Side-chain changes in a nanobody designed against a bacterial DUF4160 protein

The starting design was a 125-residue nanobody that sat with all three CDR loops against a bacterial DUF4160 domain-containing protein, mainly along one loop of the target and the helix after it. All structures here were computed, and every gain or loss in binding is a prediction, not a measurement.

Target: MGKVRRGGYIIVWWAGDHEPRHVHVKTSSGRKLGRLDITAMQGLEGWLPDRKLIEVIQQLKTEGRL

Starting design: QVQLVESGGGSVQAGGSLRLSCVASGDTDSINVYGWFRQAPGKEREGVAALYTLLGTTYYADSVKGRFTVSLDNAKNTVYLQMNSLKPEDTALYYCAATSGTASLKPKPEEYDYWGQGTQVTVSA

Modelled complex:
Amino acid sequence: MGKVRRGGYIIVWWAGDHEPRHVHVKTSSGRKLGRLDITAMQGLEGWLPDRKLIEVIQQLKTEGRL
Amino acid sequence: QVQLVESGGGSVQAGGSLRLSCVASGDTDSINVYGWFRQAPGKEREGVAALYTLLGTTYYADSVKGRFTVSLDNAKNTVYLQMNSLKPEDTALYYCAATSGTASLKPKPEEYDYWGQGTQVTVSA
Repeated sequence: MGKVRRGGYIIVWWAGDHEPRHVHVKTSSGRKLGRLDITAMQGLEGWLPDRKLIEVIQQLKTEGRL
Repeated sequence: QVQLVESGGGSVQAGGSLRLSCVASGDTDSINVYGWFRQAPGKEREGVAALYTLLGTTYYADSVKGRFTVSLDNAKNTVYLQMNSLKPEDTALYYCAATSGTASLKPKPEEYDYWGQGTQVTVSA
């Protein structure tokens, strides 16, 4: 299980979770946004991430954590 | 801060075409999603189309799919709504809107931070 609080978001993921490859996202205030497909960069429940969230995901990929 | 100014509304006969323009100014690099909404008299404001700036993903309401096209000219900071095969039921006040935050793909007015003044489209039989 990976978890990070960064950029106003709480992002959680599990190794071996089902496809497509995704993370679970809340705001720092605790509001659930849902699952984010990190290849497509689009919410699986039909939501669109903002630039700040995209930057956090890219940072985590660069760090080797995603 | 973002300002939005619509133009291109007018009167047209059914079957005709109009192209609406929405010029964005201010902190336009922060815009995540542009939306087009419309409101007919006595009806609630409805989402017509949306464009996700990062990936170019578009949404269209079922009532306009295949007839309307949203596009963005980044060089001019202008979003367009091309409206073809217009019908009398397309008559409404059309609004351009934008948000810098997360949003639903299907546009919801409460998720949009910035709004234009509206431009009237009237389609006669």

Residues are numbered sequentially along each chain, without an antibody scheme, and mutations always refer to the binder. In CDR3, the backbones of A103 and L105 hydrogen-bonded to those of target L48 and G46, respectively. L105 also packed against target L48, and T102 against target P49 and D50. N32 in CDR1 and Y52 in CDR2 both hydrogen-bonded to the backbone of target P49, with N32 resting on target D50 and Y52 on target L48 and P49. Binder L54 leaned on I54 of the target helix. Each mutant was made from, and compared with, the best design so far, called the working design.

L55S+T102Y+S104R had lower predicted affinity than the starting design. Binder T102 had lain against target P49 and D50, while L55 and S104 only grazed the target. The mutant could not be placed reliably, so its contacts were unknown. Tyrosine may have been too large for position 102, although the other mutations could have contributed.

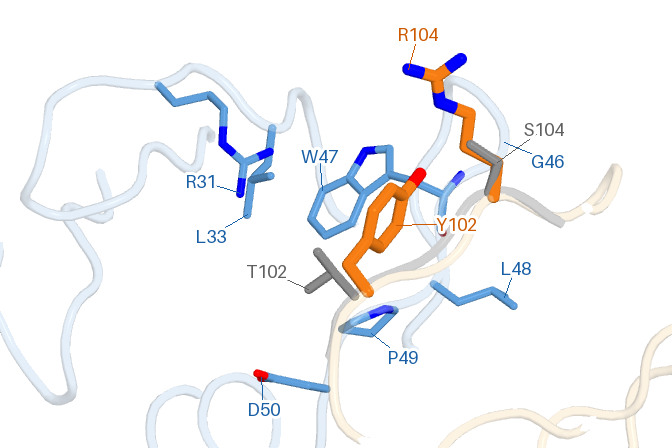
T102Y and S104R overlaid on the earlier design's pose near target G46 to D50, with old side chains gray, new ones orange and target residues blue. The close-ups each come from a single predicted structure, whose polar contacts are dashed; the text counts only contacts that most of the models share.

L54G+T57S+S104L scored below the working design in predicted binding and gave no dependable pose. Binder T57 and S104 had been marginal to the interface, but L54 had packed on the target helix. Glycine has no side chain to offer there and makes a loop more flexible, either of which could have been costly.

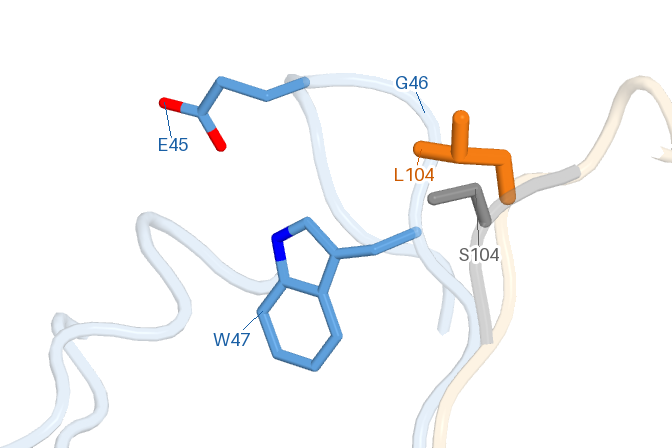
S104L beside target E45, G46 and W47.

V33K+L55F was computed to be unfavorable. Binder V33 had brushed target L48, and L55 had brushed target A40 and M41. With the mutant's position uncertain, the cause could only be inferred: lysine brought a charge toward a nonpolar patch, and phenylalanine a rigid ring that needs more room than leucine.

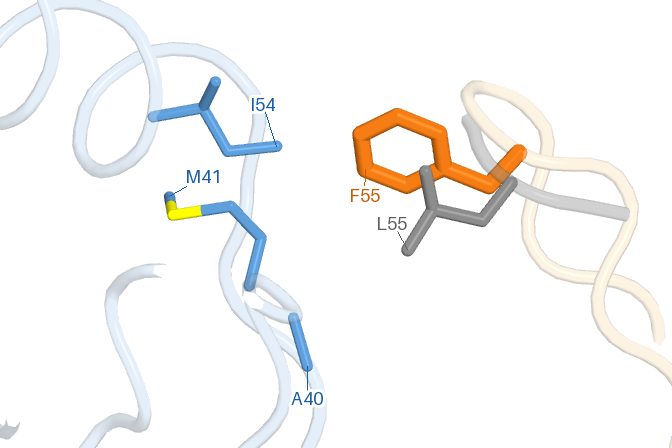
L55F with target A40, M41 and I54.

With L54P+S104A, predicted affinity decreased, and no clear binding arrangement emerged. The change at the peripheral binder position 104 was small. Proline, however, restricts the backbone and has less reach than leucine, so it may have distorted CDR2 or withdrawn its contact with target I54.

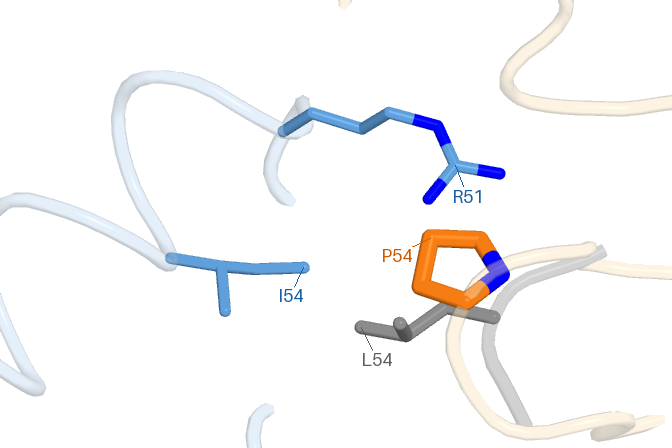
L54P near target R51 and I54.

Y52G+T102Y was less likely to bind, by the model. Both original side chains had touched target P49, and binder Y52 had also covered target L48. The mutant found no convincing fit, perhaps because it emptied one side of this contact while crowding the other.

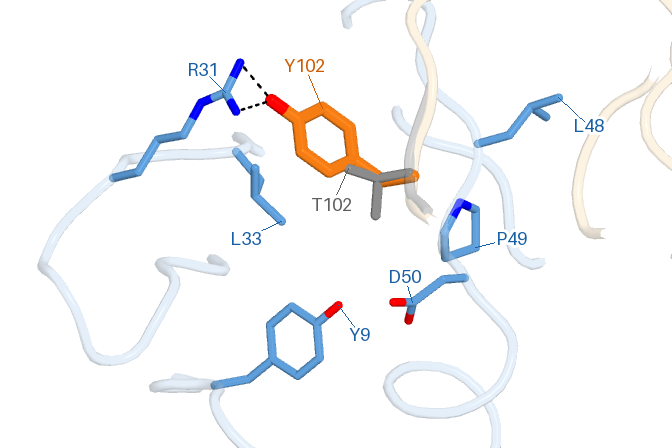
T102Y among target Y9, R31, L33 and L48 to D50.

Predicted affinity was lower for N32S+A103F, whose pose was unresolved. The shorter serine may not have reached the backbone of target P49 as asparagine had. Phenylalanine could in principle keep the backbone hydrogen bond from binder position 103 to target L48, but its ring might have pushed the chains apart.

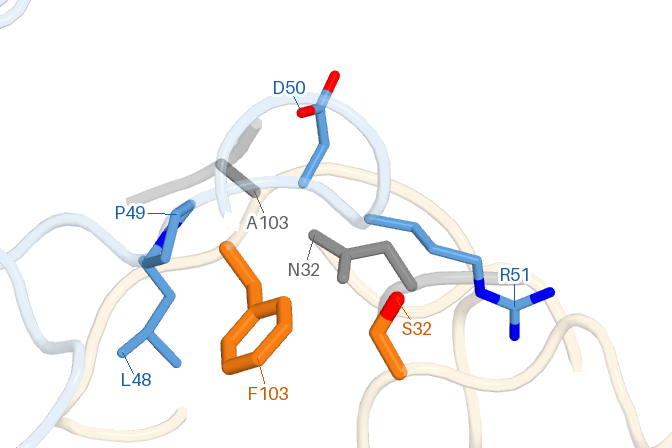
A103F and N32S along target L48 to R51.

N32Y+V33I+Y52L scored below the working design in the prediction. It replaced both binder residues that had hydrogen-bonded to target P49 and enlarged V33, which lay just within reach of target L48. Losing both bonds together was a possible cause, but without a trustworthy pose the mutations could not be told apart.

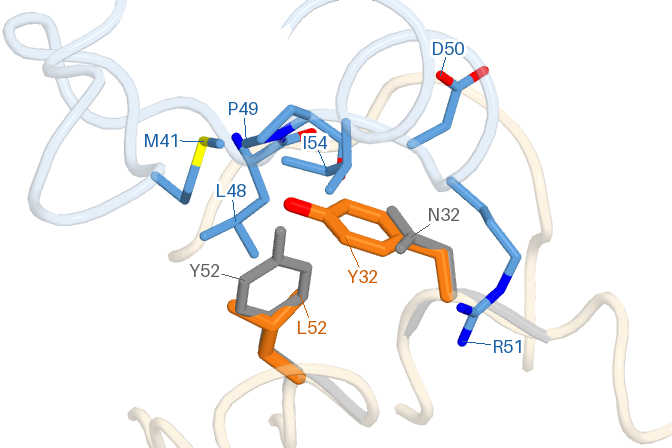
N32Y and Y52L overlaid on the earlier design's pose, near target M41, L48 to R51 and I54.

For T102H+A103V, predicted affinity decreased. Both mutations added bulk where CDR3 had run closely along target L48 to D50, and the model no longer settled on a placement. Histidine, like tyrosine, put a ring at binder position 102, which suggested limited room there, though the effect of valine was not tested alone.

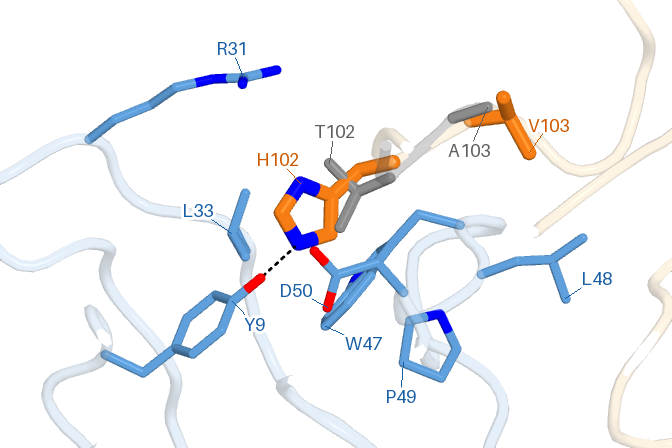
T102H and A103V near target L33 and W47 to D50.

D29Q+T102V had higher predicted affinity and became the working design. Valine has nearly the shape of threonine, with a methyl group in place of the hydroxyl. Binder V102 kept the packing on target P49 and D50 and extended it to target L33 and W47, nonpolar neighbors that plausibly suited the methyl better. Binder D29 had scarcely reached target R51, whereas Q29 formed a backbone hydrogen bond with it. Binder L55 also settled against target M41. Either mutation could have supplied the gain.

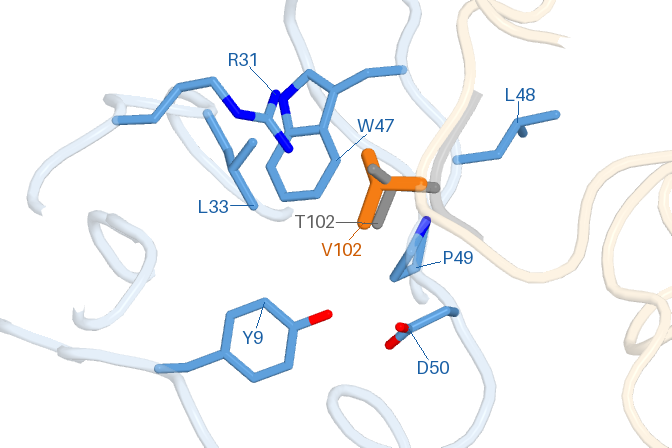
T102V with target L33, W47, P49 and D50.

Y52L+T53I+L54M was computed to be favorable and was carried forward. Binder L52 gave up the tyrosine's hydrogen bond and packing with target P49, but kept target L48 and reached target I54. Binder L54 had by now been resting on target R51, and the longer, flexible methionine spanned both R51 and I54. Binder I53 made only a glancing contact with target R51.

Nearby, binder L55 gained target I54, and the backbone hydrogen bond to target R51 passed from binder Q29 to I31. Better nonpolar coverage of the helix seemed to outweigh the lost bond to P49. Y52L had earlier appeared alongside N32Y and V33I, so that loss had not ruled out leucine at this position.

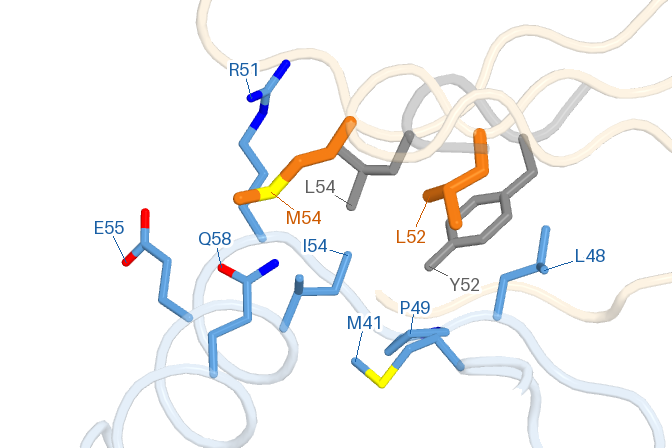
Y52L and L54M with target L48, P49, R51 and I54.

Predicted affinity was much lower for I31L+L52I. Binder position 31 kept its backbone hydrogen bond to target R51, but I52 touched target L48 without reaching target I54 as leucine had. Isoleucine branches closer to the backbone, so these isomers fill space differently. That lost contact was the visible difference, although it may not explain so large a drop.

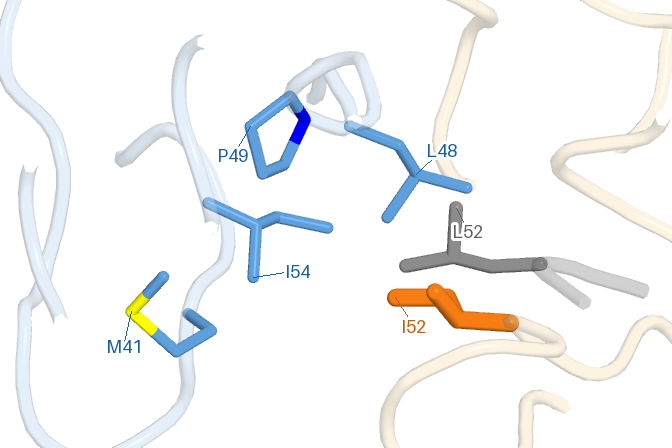
L52I with target M41, L48, P49 and I54.

N32Y+V102Y was far less likely to bind, by the model, and had no credible pose. Binder N32 had hydrogen-bonded to target P49, and V102 had nestled against target W47, P49 and D50. Two large rings probably could not be accommodated where compact residues had met this loop.

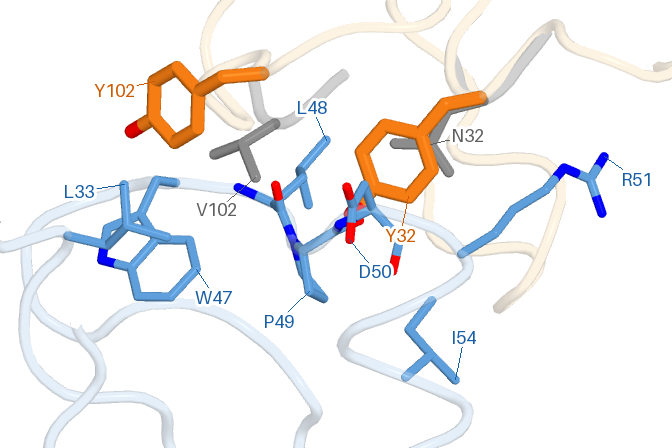
V102Y and N32Y overlaid on the earlier design's pose, near target L33 and W47 to R51.

T57S+G101D scored far below the working design in predicted binding, leaving its placement uncertain. Binder T57 had come to pack on target Q42, and serine removed a methyl group there. Binder G101 had lain at the edge of target D50, so aspartate may have introduced charge repulsion or cost CDR3 a conformation that glycine allowed.

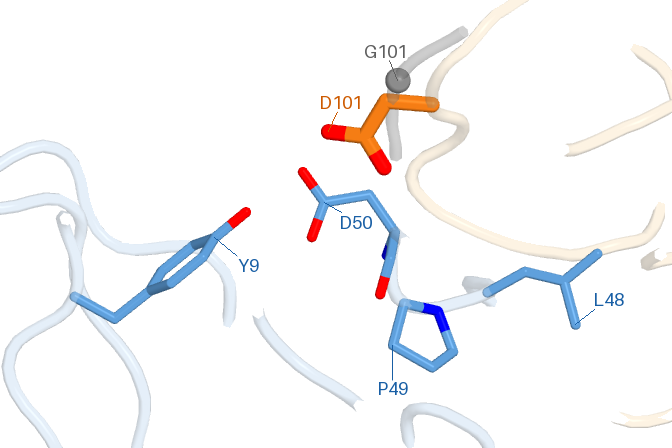
G101D overlaid on the earlier design's pose, near target Y9 and L48 to D50.

With I31Q+N32H, predicted affinity decreased sharply, and the complex could not be modelled with confidence. A backbone bond like that from binder I31 to target R51 needs no particular side chain, but the nonpolar isoleucine may have helped shape CDR1. Histidine can form hydrogen bonds, yet may not have matched the geometry of asparagine at target P49.

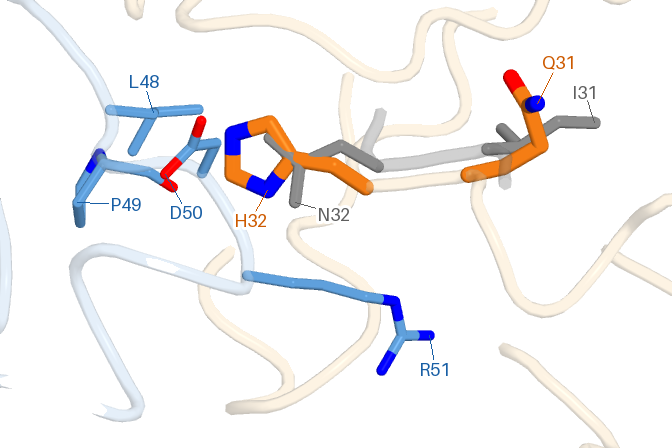
N32H and I31Q beside target L48 to R51.

N32R+G101I+L105S was computed to be strongly unfavorable. It lengthened the binder residue bonded to target P49, added bulk near target D50, and removed the leucine side chain that had packed on target G46 and L48. Although arginine might have paired with D50, no reliable pose showed this, and any of the mutations could have been responsible.

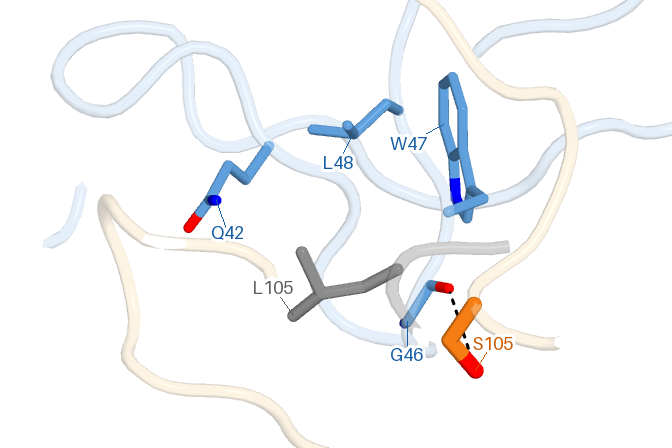
L105S with target Q42 and G46 to L48.

Predicted affinity increased with L55I+A103V, which became the working design. Binder V103 kept the backbone hydrogen bond to target L48 and added packing against that residue. Valine favors an extended backbone, which may have suited this strand-like pairing. Binder I55 touched target M41 and I54 just as leucine had, and Q29 regained its backbone hydrogen bond to target R51. The new packing was a plausible source of the gain, and the result made histidine the likelier problem in the earlier T102H+A103V.

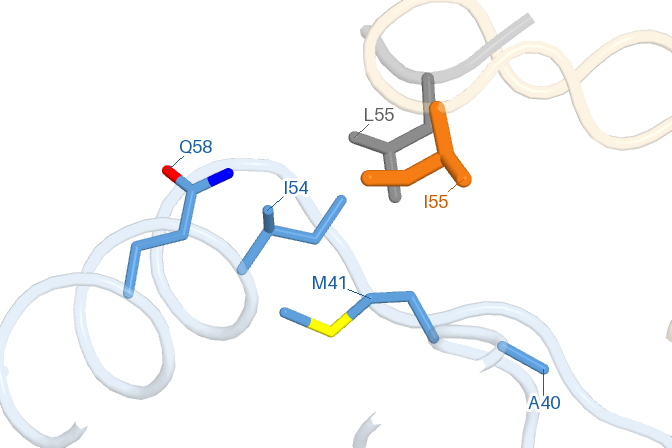
L55I with target A40, M41, I54 and Q58.

Q29E+T57F had much lower predicted affinity. Binder T57 was now only skimming the target, and phenylalanine packed on target Q42 and L48, but binder L105 lost its own contact with Q42. Binder E29 lost the backbone hydrogen bond to target R51 and hardly touched it, despite their opposite charges. Neither the larger contact surface nor the complementary charge was enough to offset the losses.

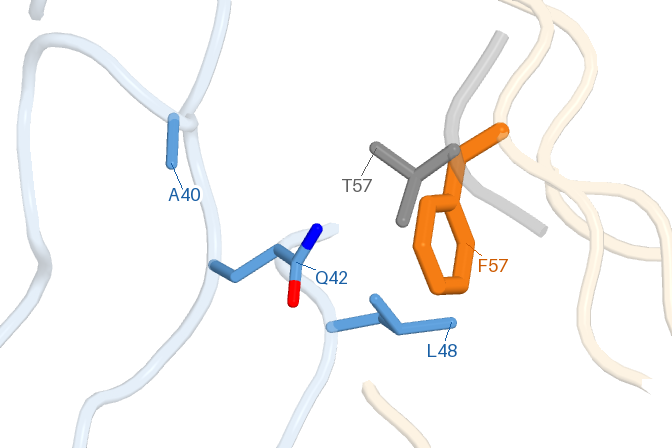
T57F with target A40, Q42 and L48.

M54L+V103G scored far below the working design in the prediction, with no well-defined pose. Binder M54 had spanned target R51 and I54, and V103 had both bonded to and packed on target L48. Glycine removed that side chain and may have loosened the backbone pairing, while leucine may have fitted the helix less well.

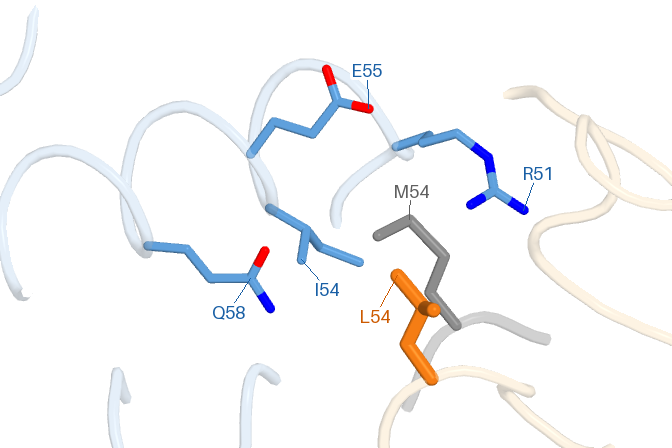
M54L with target R51, I54, E55 and Q58.

Q29D+M54L was much less likely to bind, by the model. It restored two starting residues at binder positions that contacted target R51, and no secure placement was found. Both had been tolerated in the starting design, so their effect probably depended on the mutations made since. The two losses involving M54L pointed toward methionine, though neither isolated it.

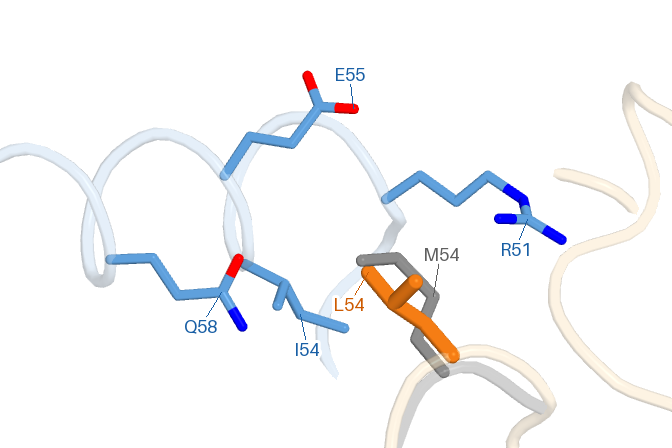
M54L beside target R51, I54, E55 and Q58.

The best design overall was therefore the one obtained with L55I+A103V, carrying D29Q+Y52L+T53I+L54M+L55I+T102V+A103V relative to the start. Its predicted affinity was much higher than that of the starting design, and its interface was modelled with confidence.

Final design: QVQLVESGGGSVQAGGSLRLSCVASGDTQSINVYGWFRQAPGKEREGVAALLIMIGTTYYADSVKGRFTVSLDNAKNTVYLQMNSLKPEDTALYYCAATSGVVSLKPKPEEYDYWGQGTQVTVSA

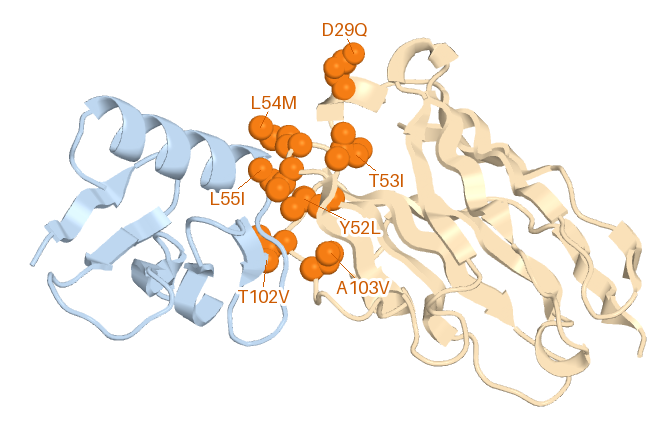
The final complex, with the target pale blue, the binder pale orange and the side chains that differ from the start as orange spheres.

Against this target, the predictions favored a binder that hydrogen-bonded along the loop from G46 to R51 and covered the neighboring nonpolar surface with aliphatic side chains. In CDR3, this meant a compact valine at 102 against target W47, P49 and D50, with valine at 103 and leucine at 105 combining backbone pairing with packing on target L48. In CDR2, it meant leucine at 52, methionine at 54 and isoleucine at 55, gathered around target I54 and reaching out to target L48, R51 and M41. In CDR1, it meant asparagine at 32 for the backbone of target P49, valine at 33 against target L48, and Q29 and I31 making backbone hydrogen bonds with target R51.

The predictions disfavored mutants with rings at binder positions 32, 102 or 103, any replacement tried for N32 or G101, glycine or proline in place of a packing side chain, or an acidic residue in place of Q29. Because mutations always came in combination, these preferences were inferences. Taken together, they favored modest changes in shape that extended nonpolar packing around target L48 and I54 while preserving the binder's backbone pairing with the target loop.